# Side-chain replacements in a nanobody against a Streptomyces restriction endonuclease

The target is a restriction endonuclease from Streptomyces, or possibly one domain of it.

Target sequence: MAALTPPTSTRVEFLSLVEAVLAWEPQGPGVPDRDTVRDAVDQFTAHGRDLAAQLRALLGSCPTSSPQVACARATLREADWRLPLPPPLALPQAVLRAQNLGRLIEALHRAADLIQAEQTGATGRQAHPRACLPEDFT

Starting nanobody, numbered sequentially along the chain: EVQLVESGGGLVQPGGSLRLSCAASDYTFSSLNMGWYRQAPGKGREFVAAITRSSLTFYADSVKGRFTISRDNSKNTVYLQMNSLRAEDTAVYYCAAWKFSDINDRYWGQGTQVTVSS

Modelled complex:
Amino acid sequence: MAALTPPTSTRVEFLSLVEAVLAWEPQGPGVPDRDTVRDAVDQFTAHGRDLAAQLRALLGSCPTSSPQVACARATLREADWRLPLPPPLALPQAVLRAQNLGRLIEALHRAADLIQAEQTGATGRQAHPRACLPEDFT
Amino acid sequence: EVQLVESGGGLVQPGGSLRLSCAASDYTFSSLNMGWYRQAPGKGREFVAAITRSSLTFYADSVKGRFTISRDNSKNTVYLQMNSLRAEDTAVYYCAAWKFSDINDRYWGQGTQVTVSS
Repeated sequence: MAALTPPTSTRVEFLSLVEAVLAWEPQGPGVPDRDTVRDAVDQFTAHGRDLAAQLRALLGSCPTSSPQVACARATLREADWRLPLPPPLALPQAVLRAQNLGRLIEALHRAADLIQAEQTGATGRQAHPRACLPEDFT
Repeated sequence: EVQLVESGGGLVQPGGSLRLSCAASDYTFSSLNMGWYRQAPGKGREFVAAITRSSLTFYADSVKGRFTISRDNSKNTVYLQMNSLRAEDTAVYYCAAWKFSDINDRYWGQGTQVTVSS
């Protein structure tokens, strides 16, 4: 298994959608309607499952233990906890759920990027290891 | 099935403007996210701009500040106003429609050519 599904348009689209979803307010005149929020939850859930499966495959071929592997495992534990949750009934909570799923999408991408960089022996780029998970998860 | 028909493409000089339109044939237009993509010869299709059914907009970095997406649900139409056009904007522009849950399964139009050339 090579890289995460990269067609640049698909990754750019999802990360652009995450950015838009993170700008939502859970209440107010700009709040998205329920069908849009539900669609975001469904799309991020499906994409998160795909990313988590890809990250597991990367880890299965990774013979070493490292901070990047520990980060990826922590991110997968959050994915396992969050992805099966049913949508909340209340709209503000559903908006927050979509936003947290968006942050999980970002975390899964970061984890996979770090594992792939470690496996390819990427040089010169000392990525600053941020906390693996958003503070909201912990 | 949603049918999407683009119009408004053409030949324009650098620095010029065009407005693309995409008319949808389905009464569920107001429930869909809409977007514009482009494909230059010999290149992959790339995201340009999108607008959610709640009219939340987002753009590729290469077009921010120059392009504006909008929608008119009473006409089942999405628009792309393209200003300050550059040669690298030359492409076939495609309209797309999707739900968030189905972003990988989009409806596509046939495309309209935009050519920016002196």

Every structure here is a computer prediction, and every effect on binding is a judgment drawn from the modelled interface, with nothing measured.

## Round 1: D102S

The first replacement trades an aspartate in the binder's CDR3 for serine. The starting design has no reliable placement on the target, so D102 has no contacts to describe.

Predicted affinity following D102S turns out higher, and this variant becomes the template, the best design so far, on which the next round builds. S102 makes no lasting contact with the target. Removing a negative charge may ease the approach to a surface rich in acidic residues.

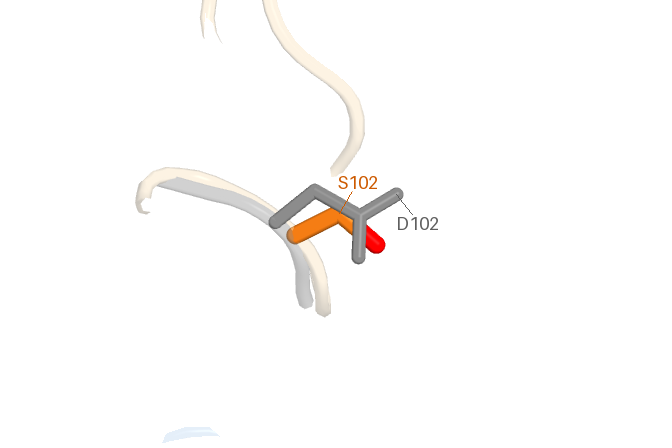
D102S with the old binder laid onto the new pose, the old side chain gray and the new one orange; target residues, blue in these close-ups, are too distant to be drawn. In every panel, a dashed line is a polar contact in that particular model; only those that persist from model to model count as bonds in the text.

## Round 2: S101R+R106K

Both positions lie in CDR3. S101 only grazes the target's A46, while R106 hydrogen-bonds to the target's S9 and forms a salt bridge with its E13.

Modelled binding improves after S101R+R106K, and the template takes both. K106 keeps the salt bridge without the bond to S9, and R101 finds no steady partner. Extra positive charge could suit the acidic site, but neither replacement can be credited separately.

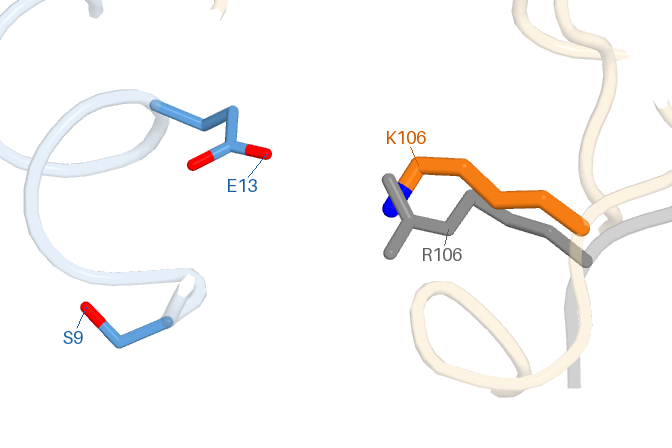
R106K beside target residues S9 and E13.

## Round 3: F58S+Y59T

In CDR2, the F58 ring lies against the target's E13, S16 and L17, and the backbone of Y59 hydrogen-bonds to S16.

Relative to the template, F58S+Y59T makes the predicted interaction weaker. S58 still meets S16 and L17 but no longer E13, and T59 merely brushes S16. A new hydrogen bond from the binder's N104 to the target's T10 does not compensate. The smaller side chains probably cover this helix less well, so the template stands.

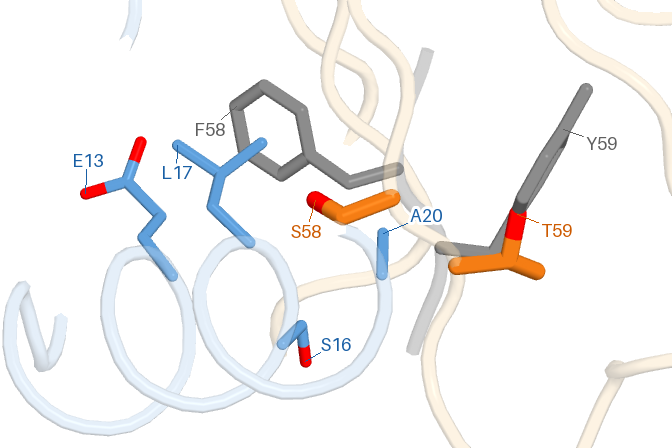
F58S+Y59T with target residues E13, S16, L17 and A20.

## Round 4: F100Y

F100 in CDR3 rests against the target's D42 and Q43. Tyrosine keeps the ring and adds a hydroxyl.

The computed interaction with the F100Y variant suffers, and F100 stays. Y100 meets the same residues, and the bond from N104 to the target's T10 appears again. The contacts do not explain the loss, though a hydroxyl can be costly to bury without a partner.

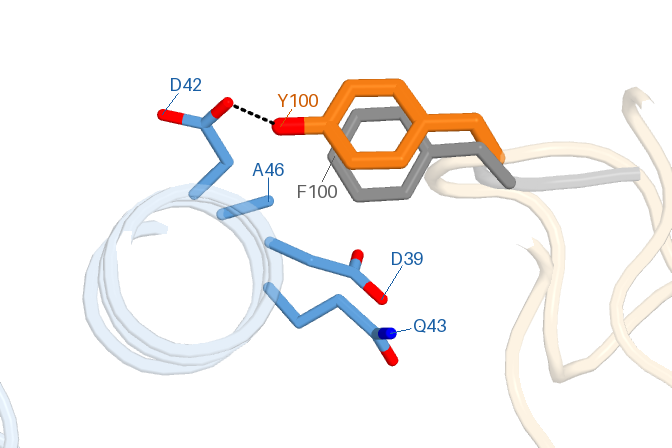
F100Y with target residues D39, D42, Q43 and A46.

## Round 5: F100Y+K106R

Tyrosine again replaces the F100 ring that lies against the target's D42 and Q43. Alongside it, arginine replaces K106, the CDR3 partner of the target's E13.

Predicted affinity following F100Y+K106R turns out far lower, and the pair is dropped. The binder can no longer be placed with confidence. F100Y is already unfavorable alone, but no contacts are available to explain why the combination fares so badly.

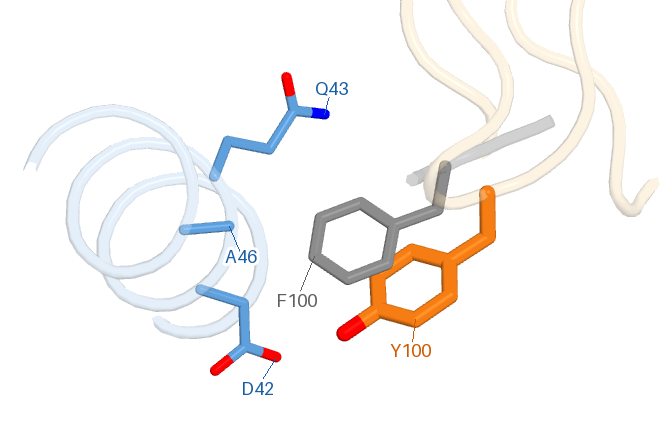
F100Y, with the variant laid onto the earlier design's pose, near target residues D42, Q43 and A46.

## Round 6: F100G+N104R

This pair strips away the F100 side chain, which covers the target's D42 and Q43, and puts arginine at N104, a CDR3 residue that skims the target's T10.

Modelled binding deteriorates sharply after F100G+N104R, so neither is kept. The G100 backbone hydrogen-bonds to Q43 and R104 forms a salt bridge with the target's D50, but the pose shifts and the binder's S54 stops pressing against the target's D39. Losing the ring and loosening the loop may outweigh the new polar contacts, although the arginine could also drive the shift.

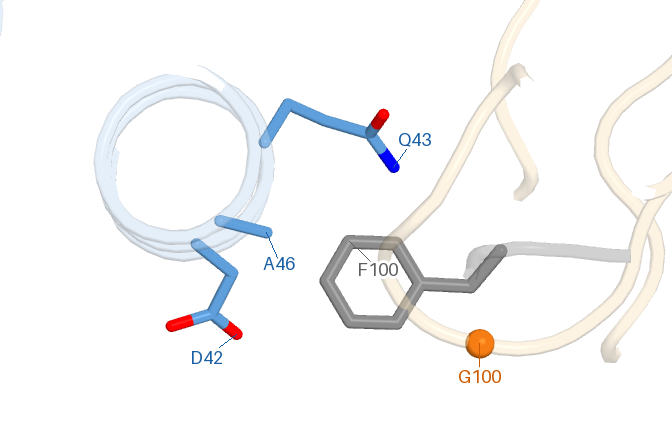
F100G with target residues D42, Q43 and A46.

## Round 7: T57I+I103L

T57 in CDR2 lightly touches the target's A20. I103 in CDR3 nestles against the target's T10 and F14.

Relative to the template, T57I+I103L makes the predicted interaction much weaker, and both are discarded. No dependable pose emerges. Leucine branches differently from isoleucine and may fit less well, while position 57 loses a hydroxyl; either could be responsible.

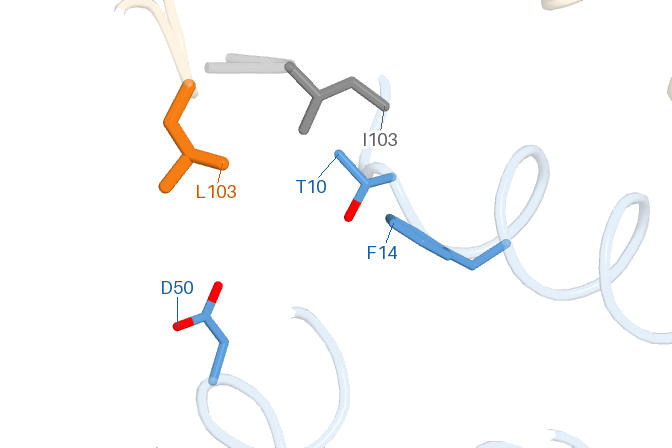
I103L, with the variant laid onto the earlier design's pose, near target residues T10, F14 and D50.

## Round 8: R53N+S54K

These CDR2 neighbors face the target's D39. R53 touches it only slightly, whereas S54 sits snugly against it and makes a hydrogen bond.

The computed interaction with the R53N+S54K variant suffers heavily, leaving the template unchanged. The prediction settles on no trustworthy placement. Lysine complements aspartate in charge, but it may be too long for a spot that serine fills at close range. Losing R53 may contribute too.

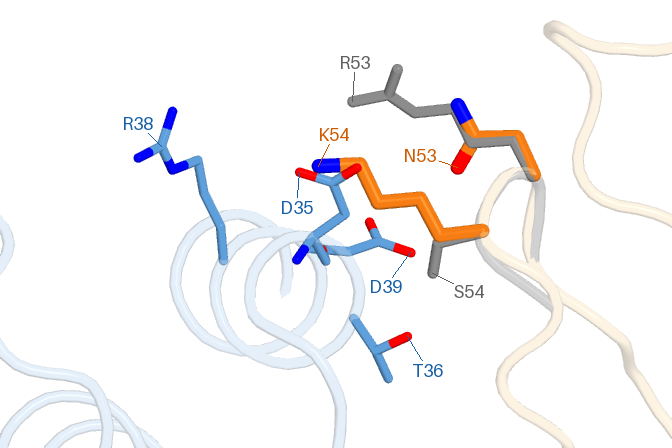
R53N+S54K, with the variant laid onto the earlier design's pose, near target residues D35, T36, R38 and D39.

## Round 9: T52R

T52 in CDR2 also hydrogen-bonds to the target's D39. Arginine brings a positive charge and much more bulk.

Predicted affinity following T52R turns out far lower, so threonine remains. The binder's position becomes uncertain. The likely problem is space: an opposite charge is of little use if the side chain cannot fit where a short one reaches its partner.

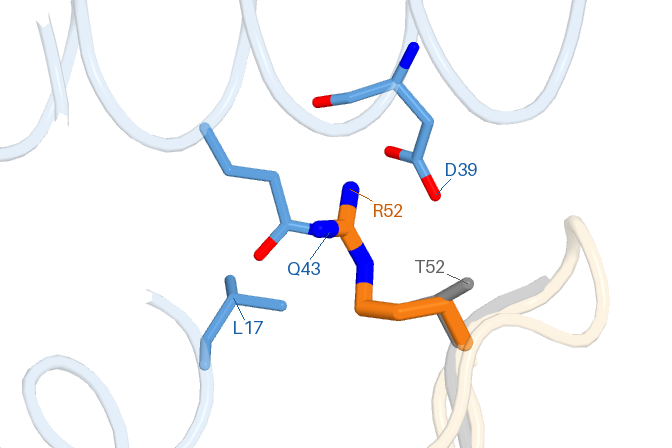
T52R, with the variant laid onto the earlier design's pose, near target residues L17, D39 and Q43.

## Round 10: T57P

Proline, which restricts backbone motion, replaces the CDR2 threonine that grazes the target's A20.

Modelled binding improves after T57P, and it joins the template. P57 touches A20 just as lightly, but the binder's I103 now also lies against the target's E13. The benefit is probably indirect, with proline perhaps steadying CDR2 in a shape that seats the binder better.

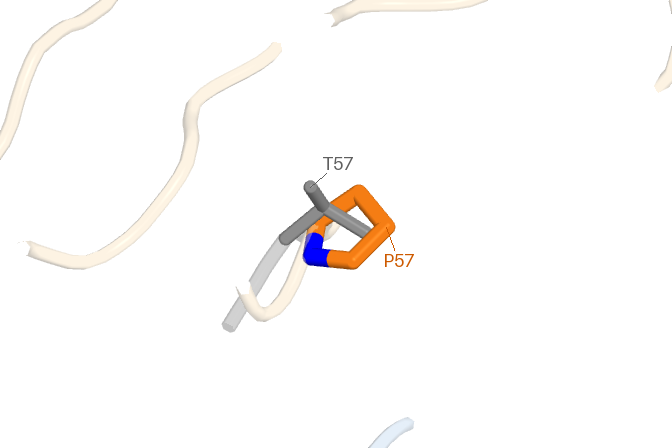
T57P, with no target residue close enough to be drawn.

## Round 11: R53S+D105Y

In the current template, R53 of CDR2 leans on the target's D39 and forms salt bridges with D39 and D42. D105 in CDR3 has no persistent target contact.

Relative to the template, R53S+D105Y makes the predicted interaction much weaker, and the pair is set aside. The variant lacks a reliable pose. Serine cannot supply the salt bridges, which is a plausible cause, but tyrosine might also disturb CDR3.

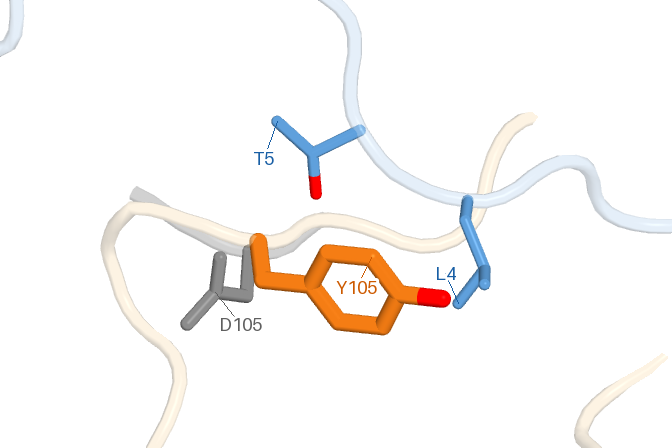
D105Y, with the variant laid onto the earlier design's pose, near target residues L4 and T5.

## Round 12: W98Y

W98 in CDR3 makes no steady contact with the target. Tyrosine offers a smaller ring with a hydroxyl at its tip.

The computed interaction with the W98Y variant suffers, and tryptophan stays. Y98 lies against the target's E13 and hydrogen-bonds to it, but the binder's S54 loses its close packing with the target's D39. W98 may support the binder's own shape, so that a local gain comes with poorer seating elsewhere.

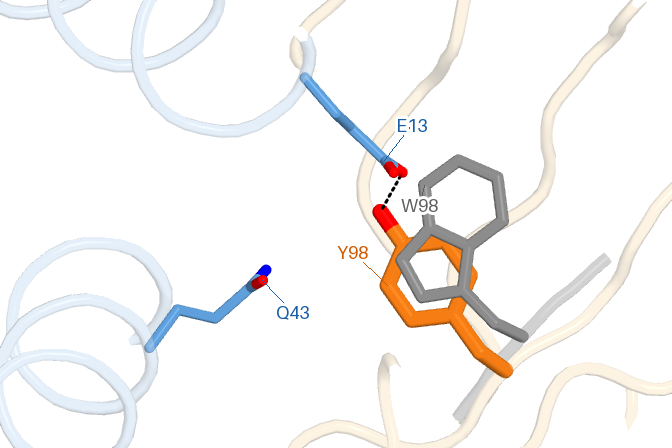
W98Y with target residues E13 and Q43.

## Round 13: K106R

K106 in CDR3 forms a salt bridge with the target's E13. The starting arginine returns here, on its own and with P57 in place.

Predicted affinity following K106R turns out higher, and the template adopts it. R106 keeps the salt bridge. The binder's R101 now rests against the target's A46, while I103 loses its packing with the target's F14. Arginine's broader charged group may settle the loop differently. The contrast with round 5 suggests that its effect depends on the residues around it.

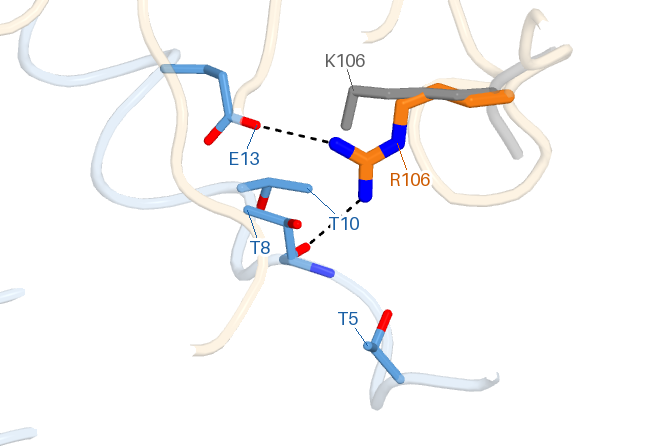
K106R with target residues T5, T8, T10 and E13.

## Round 14: W98Y

Tyrosine is tried at position 98 on the template carrying R106. Here too, W98 has no lasting partner on the target.

Modelled binding deteriorates sharply after W98Y, and it is not retained. Y98 again touches and hydrogen-bonds to the target's E13, while S54 loses a backbone hydrogen bond to the target's T36. On both templates S54 gives something up, which suggests that this CDR3 replacement disturbs how CDR2 sits.

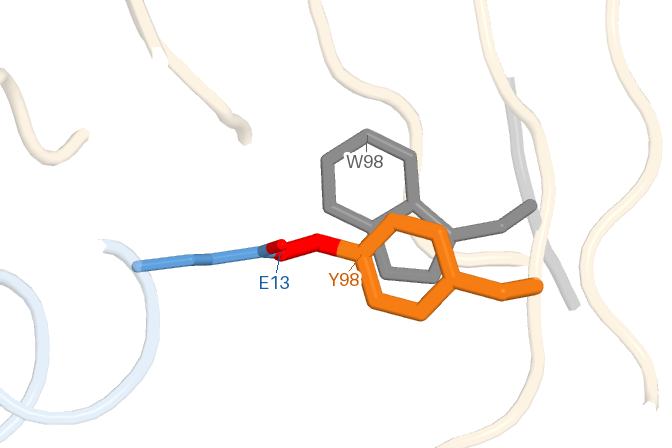
W98Y beside target residue E13.

## Round 15: F58S

Serine replaces F58 with Y59 left intact. The CDR2 ring spans the target's E13, S16 and L17.

Relative to the template, F58S makes the predicted interaction much weaker, so phenylalanine stays. S58 reaches only S16. This isolates one replacement from round 3 and suggests that the ring's broad coverage of the helix matters in its own right.

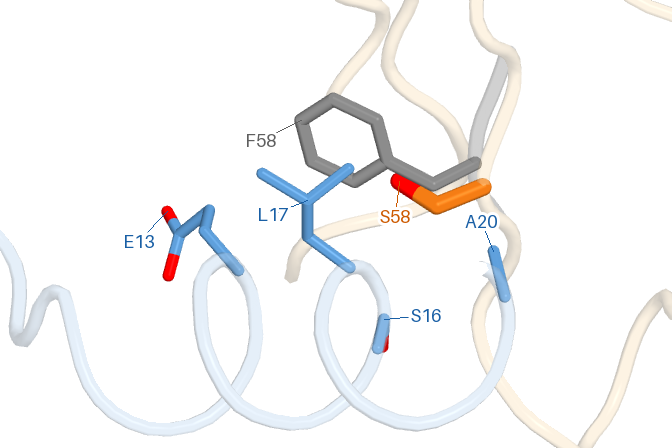
F58S with target residues E13, S16, L17 and A20.

## The resulting design

The best design is the template from round 13. It carries T57P+S101R+D102S, with position 106 back at arginine. Its predicted binding is far better than that of the start, though the modelled interface is only moderately confident.

Final sequence: EVQLVESGGGLVQPGGSLRLSCAASDYTFSSLNMGWYRQAPGKGREFVAAITRSSLPFYADSVKGRFTISRDNSKNTVYLQMNSLRAEDTAVYYCAAWKFRSINDRYWGQGTQVTVSS

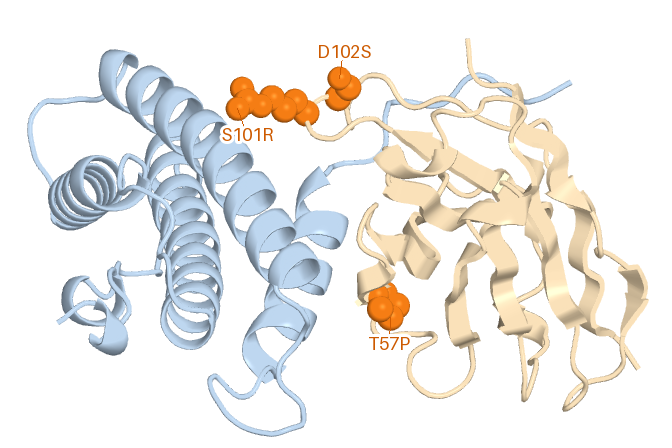
The whole final complex, with the target pale blue, the binder pale orange and side chains that differ from the start as orange spheres.

## What this target wants from a binder

The predictions favor a binder that covers an acidic, mostly helical surface with rings and well-placed positive charges. The target's E13 is a hub, met by the binder's F58, I103 and R106 and by framework residues Y37 and F47. An aromatic ring is favored at 58 and a basic residue at 106, with arginine preferred once P57 is present. The binder's Y59 backbone bonds to the target's S16, its L56 contacts L17, W24 and T36, and its K64 pairs with E19, although the last two binder positions are untested.

Around the target's D39, the predictions favor short hydroxyl side chains at binder positions 52 and 54 with arginine at 53, though 53 and 54 are only ever changed in paired replacements. Phenylalanine at 100 suits the target's D42 and Q43 better than tyrosine. Positions with little direct contact matter too, with proline favored at 57, tryptophan at 98 and serine over aspartate at 102.

The modelled results argue against shrinking the contact rings, crowding D39 with long side chains, or accepting a new hydrogen bond or salt bridge that costs contacts elsewhere. Like charges remain close between the binder's D61 and the target's E19, and between the binder's R101 and the target's R49; whether relieving them would help is untested.